Researcher: A phenylalanine at the end of a helix sits at the centre of this site on large ribosomal subunit protein uL22 from Bacillota. The binder is an antibody Fv, numbered sequentially along each chain.

Target: MATRSKEKAAARKANADKRPQAHAKYIRISPRKVKIVIDLIRGKSVDEAAAILQFTPKAASPVVLKVLNSAIANAVNNQELNRDNLYVAEVYANPGPTLKRYVARSRGSASPMLKRTSHISVVLDQK

Starting design: VH: EVTLKESGPALVKPTQTLTLTCTFSGFSERPDYLLLGWIRQPPGKALEWLANILNPKYIRYNPSLKNRLTISKDTSKNQVVLTMTNMDPVDTATYYCARFYFGYIVVWGQGTMVTVSS VL: DIQMTQSPSSLSASVGDRVTITCLASEDIDSLLAWYQQKPGKAPKLLIYAADTLQSGVPSRFSGSGSGTDYTLTISSLQPEDFATYYCQQYYEYPLTFGGGTKVEIK

Modeller: The structures and binding effects here all come from computation, and none is measured in a laboratory. I call binder residues heavy or light, and unlabelled residues belong to the target. Each trial is compared with the parent sequence, the best design so far.

Researcher: What does heavy Y101W do in CDR-H3?

Modeller: Predicted affinity is about the same. Tryptophan lies against Q54 and L65 just as tyrosine does, so the larger ring finds no new partner. The parent sequence keeps tyrosine.

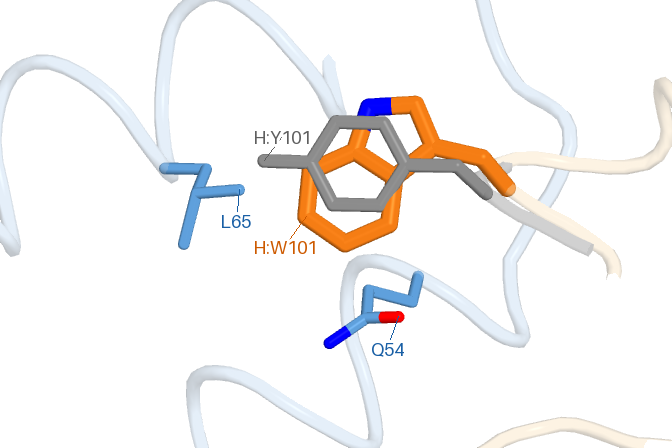
Heavy Y101W beside target Q54 and L65, with the old side chain gray, the new one orange and target residues blue. In every panel, a dashed line is a polar contact in that particular model; the description keeps to bonds found in a majority of the models.

Researcher: And its neighbour, heavy F102V?

Modeller: It ranks about level, so phenylalanine stays. The ring touches L53, Q54, S61, P62 and L65, while its backbone hydrogen-bonds to that of Q54. Valine keeps that bond and the contacts with S61 and P62, which apparently suffices here.

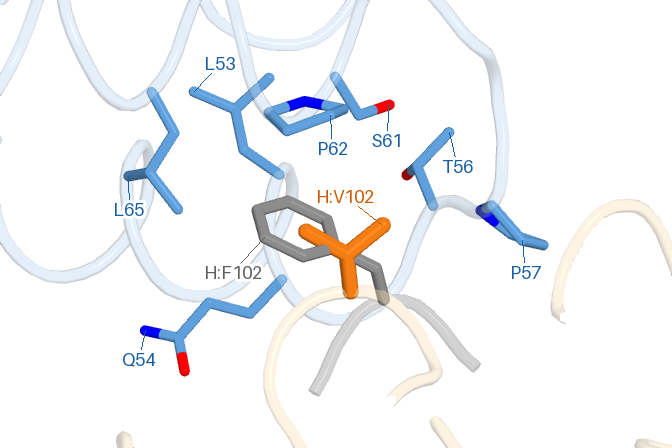
Heavy F102V among target L53, Q54, S61, P62 and L65.

Researcher: What about heavy F102Q?

Modeller: Computed binding goes down. Glutamine keeps the backbone bond and adds a hydrogen bond to the L53 backbone, but loses L65, and heavy L54 comes off F55. The new bond may not repay the cost of burying a polar amide.

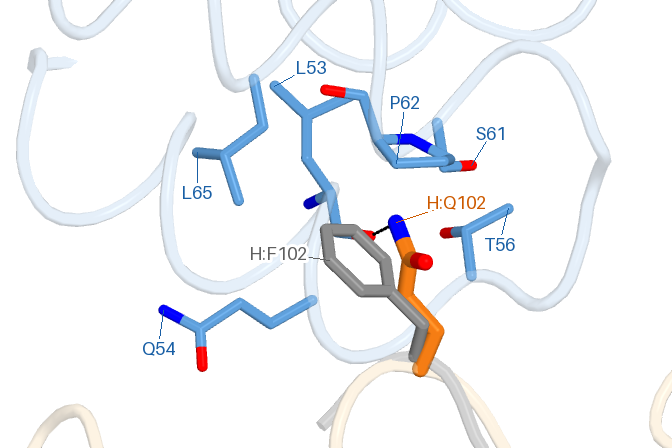
Heavy F102Q among target L53, Q54, S61, P62 and L65.

Researcher: How does heavy Y58A fare in CDR-H2?

Modeller: Predicted binding hardly changes, and the parent sequence stands. Alanine still touches F55, suggesting that the tyrosine ring is dispensable.

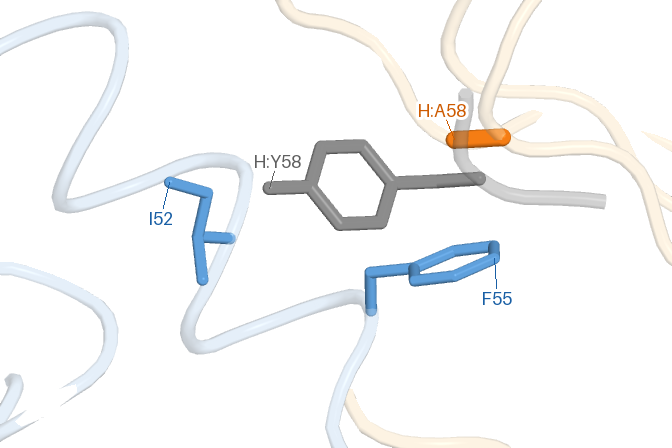
Heavy Y58A near target I52 and F55.

Researcher: And heavy Y58I?

Modeller: It ranks far worse. Tyrosine rests on F55, but with isoleucine the complex cannot be placed reliably, leaving no contacts to interpret. Since alanine is tolerated, the branched shape is a likelier cause than the missing ring.

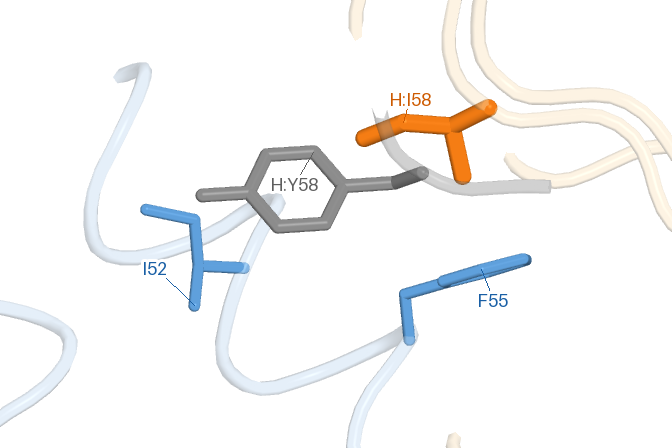
Heavy Y58I with target I52 and F55.

Researcher: What happens with heavy K57E, in the same loop?

Modeller: Predicted affinity increases, and the substitution joins the parent sequence. The charge reverses, but neither lysine nor glutamate holds a consistent target contact in this trial, so the contacts do not explain the gain.

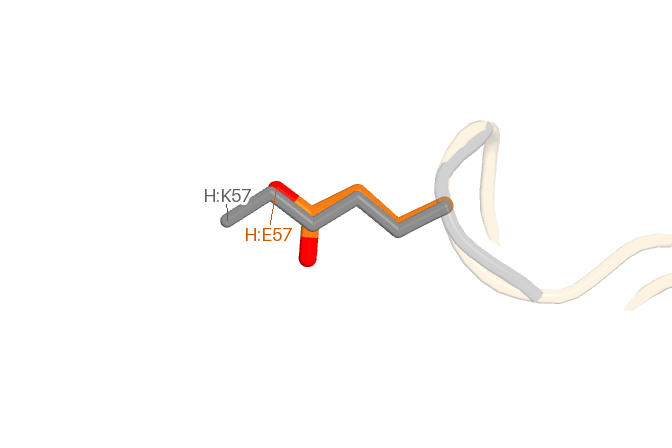
Heavy K57E, with no target residue near enough to draw.

Researcher: Back in CDR-H3, what about heavy F102S?

Modeller: It is expected to reduce affinity sharply, and it yields no trustworthy bound arrangement. Small, polar serine probably cannot replace the ring against L53, P62 and L65.

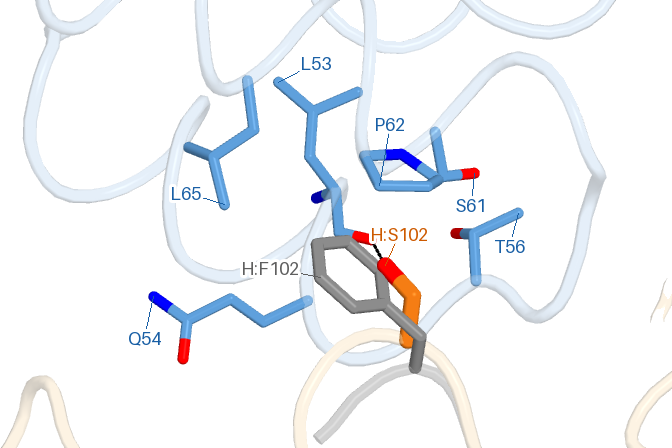
Heavy F102S with target L53, Q54, S61, P62 and L65.

Researcher: What does light Y92N do in CDR-L3?

Modeller: This variant is predicted to bind better and becomes the parent sequence. Both tyrosine and asparagine only graze P57 and K58, but nearby light Y94 now settles against F55. The benefit may be indirect, with the smaller residue letting the loop adjust.

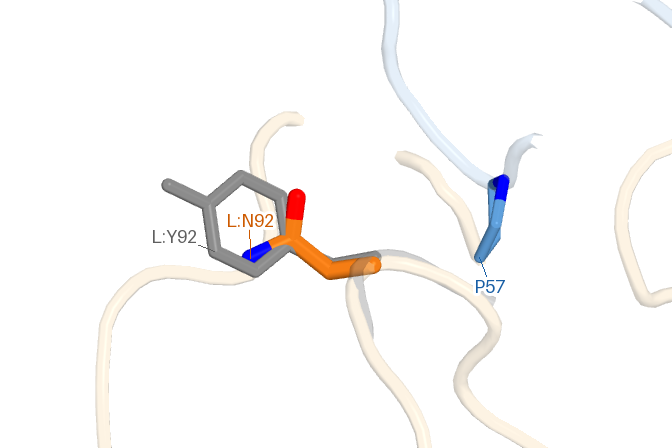
Light Y92N near target P57.

Researcher: And light L32D, in CDR-L1?

Modeller: Computed binding drops steeply. Leucine sits against K58 and A59, whereas aspartate merely brushes A59 and forms no salt bridge with the lysine. Heavy L54 and light Y94 also lose their hold on F55. This target loop seems to prefer nonpolar packing to an opposite charge.

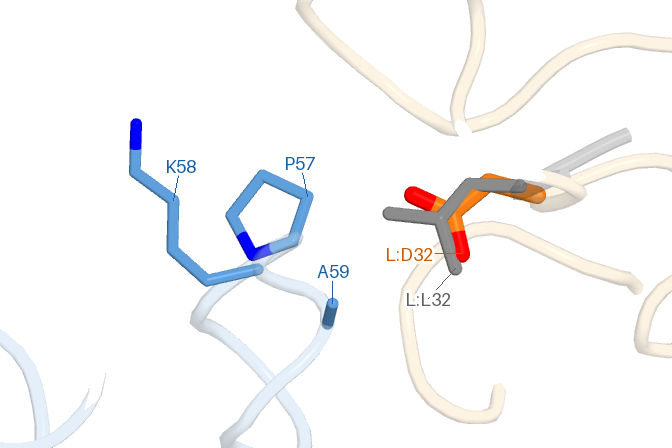
Light L32D beside target P57, K58 and A59.

Researcher: How about light Y94I, in CDR-L3?

Modeller: It ranks worse. In this parent sequence, tyrosine covers F55 and P57 and hydrogen-bonds to the F55 backbone. Isoleucine, shorter and without a hydroxyl, makes no lasting contact. Heavy R60 gains a bond to that backbone, apparently too little to compensate.

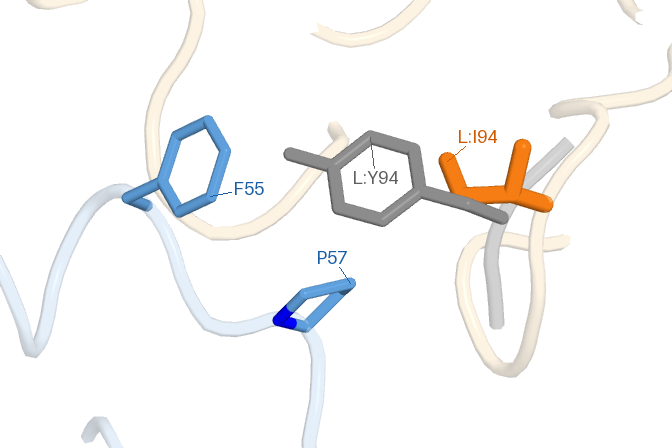
Light Y94I beside target F55 and P57.

Researcher: What is the effect of heavy F102I?

Modeller: Predicted affinity decreases greatly. Isoleucine keeps the backbone bond and touches Q54, S61 and P62, but loses L53 and L65, while light Y94 lets go of F55. Valine also loses L53 and L65 without penalty, so those alone cannot explain it. The disturbance at light Y94 may matter, though the two trials have different parent sequences.

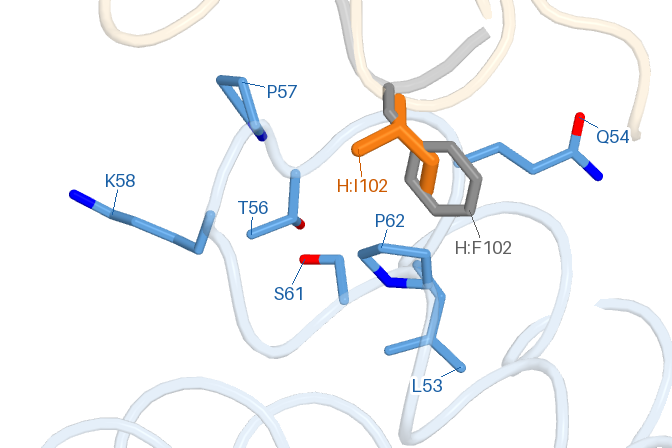
Heavy F102I among target L53, Q54, S61 and P62.

Researcher: And heavy Y101G, next door?

Modeller: It is predicted to bind worse. Tyrosine leans on Q54, which glycine scarcely reaches, and light Y94 loses its packing against F55. Given that tryptophan is tolerated, a large ring may both cover Q54 and steady the loop.

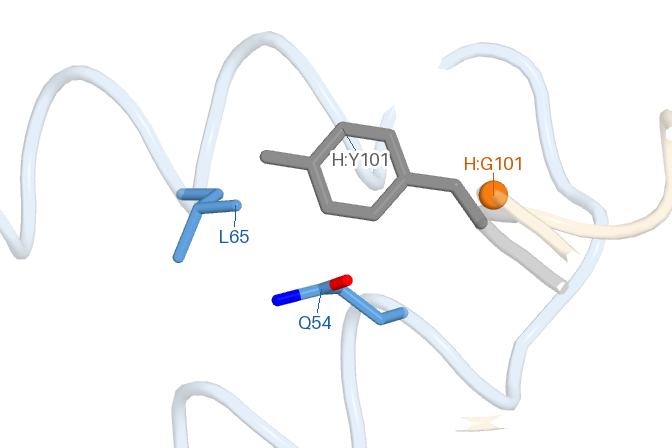
Heavy Y101G beside target Q54 and L65.

Researcher: What about heavy Y33G, in CDR-H1?

Modeller: Computed binding goes down a long way. Tyrosine spans D47, E48 and A51 along the target helix, while glycine only skims Q54. Heavy L54 and light Y94 also stop packing against F55, so removing the ring seems to loosen the wider interface.

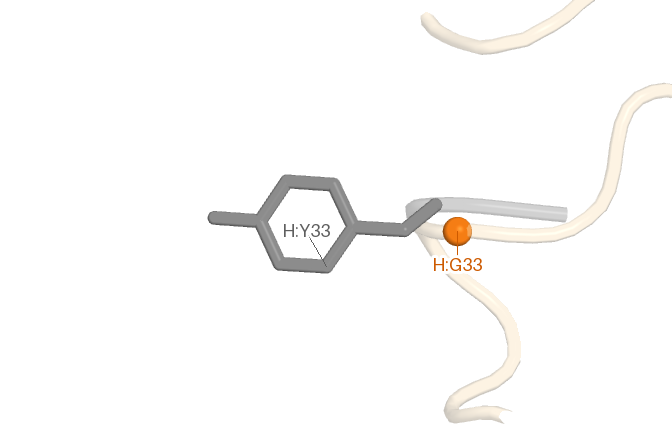
Heavy Y33G, with the old binder laid onto the new pose and no target residue close enough to draw.

Researcher: How does heavy L35V fare, also in CDR-H1?

Modeller: It is expected to enhance affinity greatly, and it is carried forward. Leucine touches F55 alone, whereas valine meets both Q54 and F55. Heavy L54 also gains I52, and light L96 reaches P57. The shorter side chain plausibly lets both chains sit closer to the target.

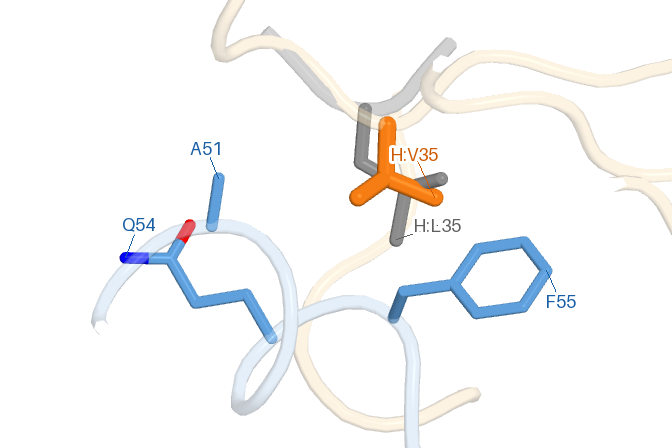
Heavy L35V beside target A51, Q54 and F55.

Researcher: Which design ranks best overall?

Modeller: The one with heavy L35V/K57E and light Y92N. It ranks far better than the start, and its interface is confidently predicted.

Final design: VH: EVTLKESGPALVKPTQTLTLTCTFSGFSERPDYLVLGWIRQPPGKALEWLANILNPEYIRYNPSLKNRLTISKDTSKNQVVLTMTNMDPVDTATYYCARFYFGYIVVWGQGTMVTVSS VL: DIQMTQSPSSLSASVGDRVTITCLASEDIDSLLAWYQQKPGKAPKLLIYAADTLQSGVPSRFSGSGSGTDYTLTISSLQPEDFATYYCQQYNEYPLTFGGGTKVEIK

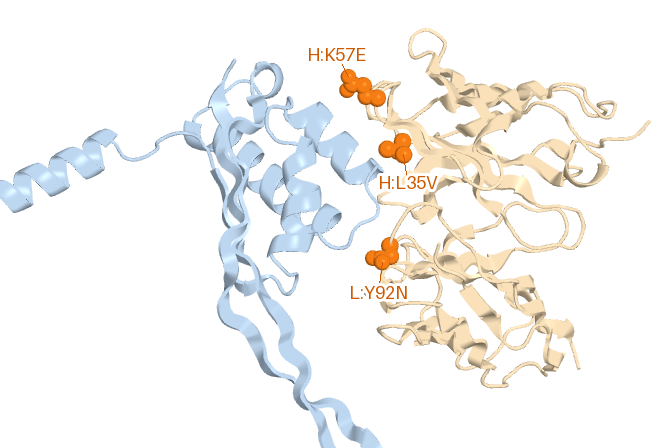
The final complex, with the target pale blue, the binder pale orange and the side chains that differ from the start as orange spheres.

Researcher: So what does this target want from a binder?

Modeller: The predictions favor a close enclosure of F55, formed by heavy V35, L54, Y58 and R60 together with light Y94. Compact valine suits heavy 35, and heavy 58 tolerates alanine. At light 94, tyrosine offers both a ring and a hydrogen bond to the target backbone.

Next to F55, Q54 is held by a hydrogen bond from heavy R99, an aromatic ring at heavy 101 and the backbone of heavy 102, where only valine matches phenylalanine among the substitutions tried. On the flanks, the predictions favor tyrosine at heavy 33 against the helix, leucine at light 32 against the loop, and asparagine over tyrosine at light 92. Light D30 forms a salt bridge with K33, though no trial tests it. Glutamate is preferred at heavy 57 for unclear reasons, despite ending up near the like charge of E48.

They argue against glycine at heavy 33 or 101, polar residues at heavy 102, aspartate at light 32, and isoleucine at heavy 58, heavy 102 or light 94. A nonpolar side chain appears to help here only when its shape fits.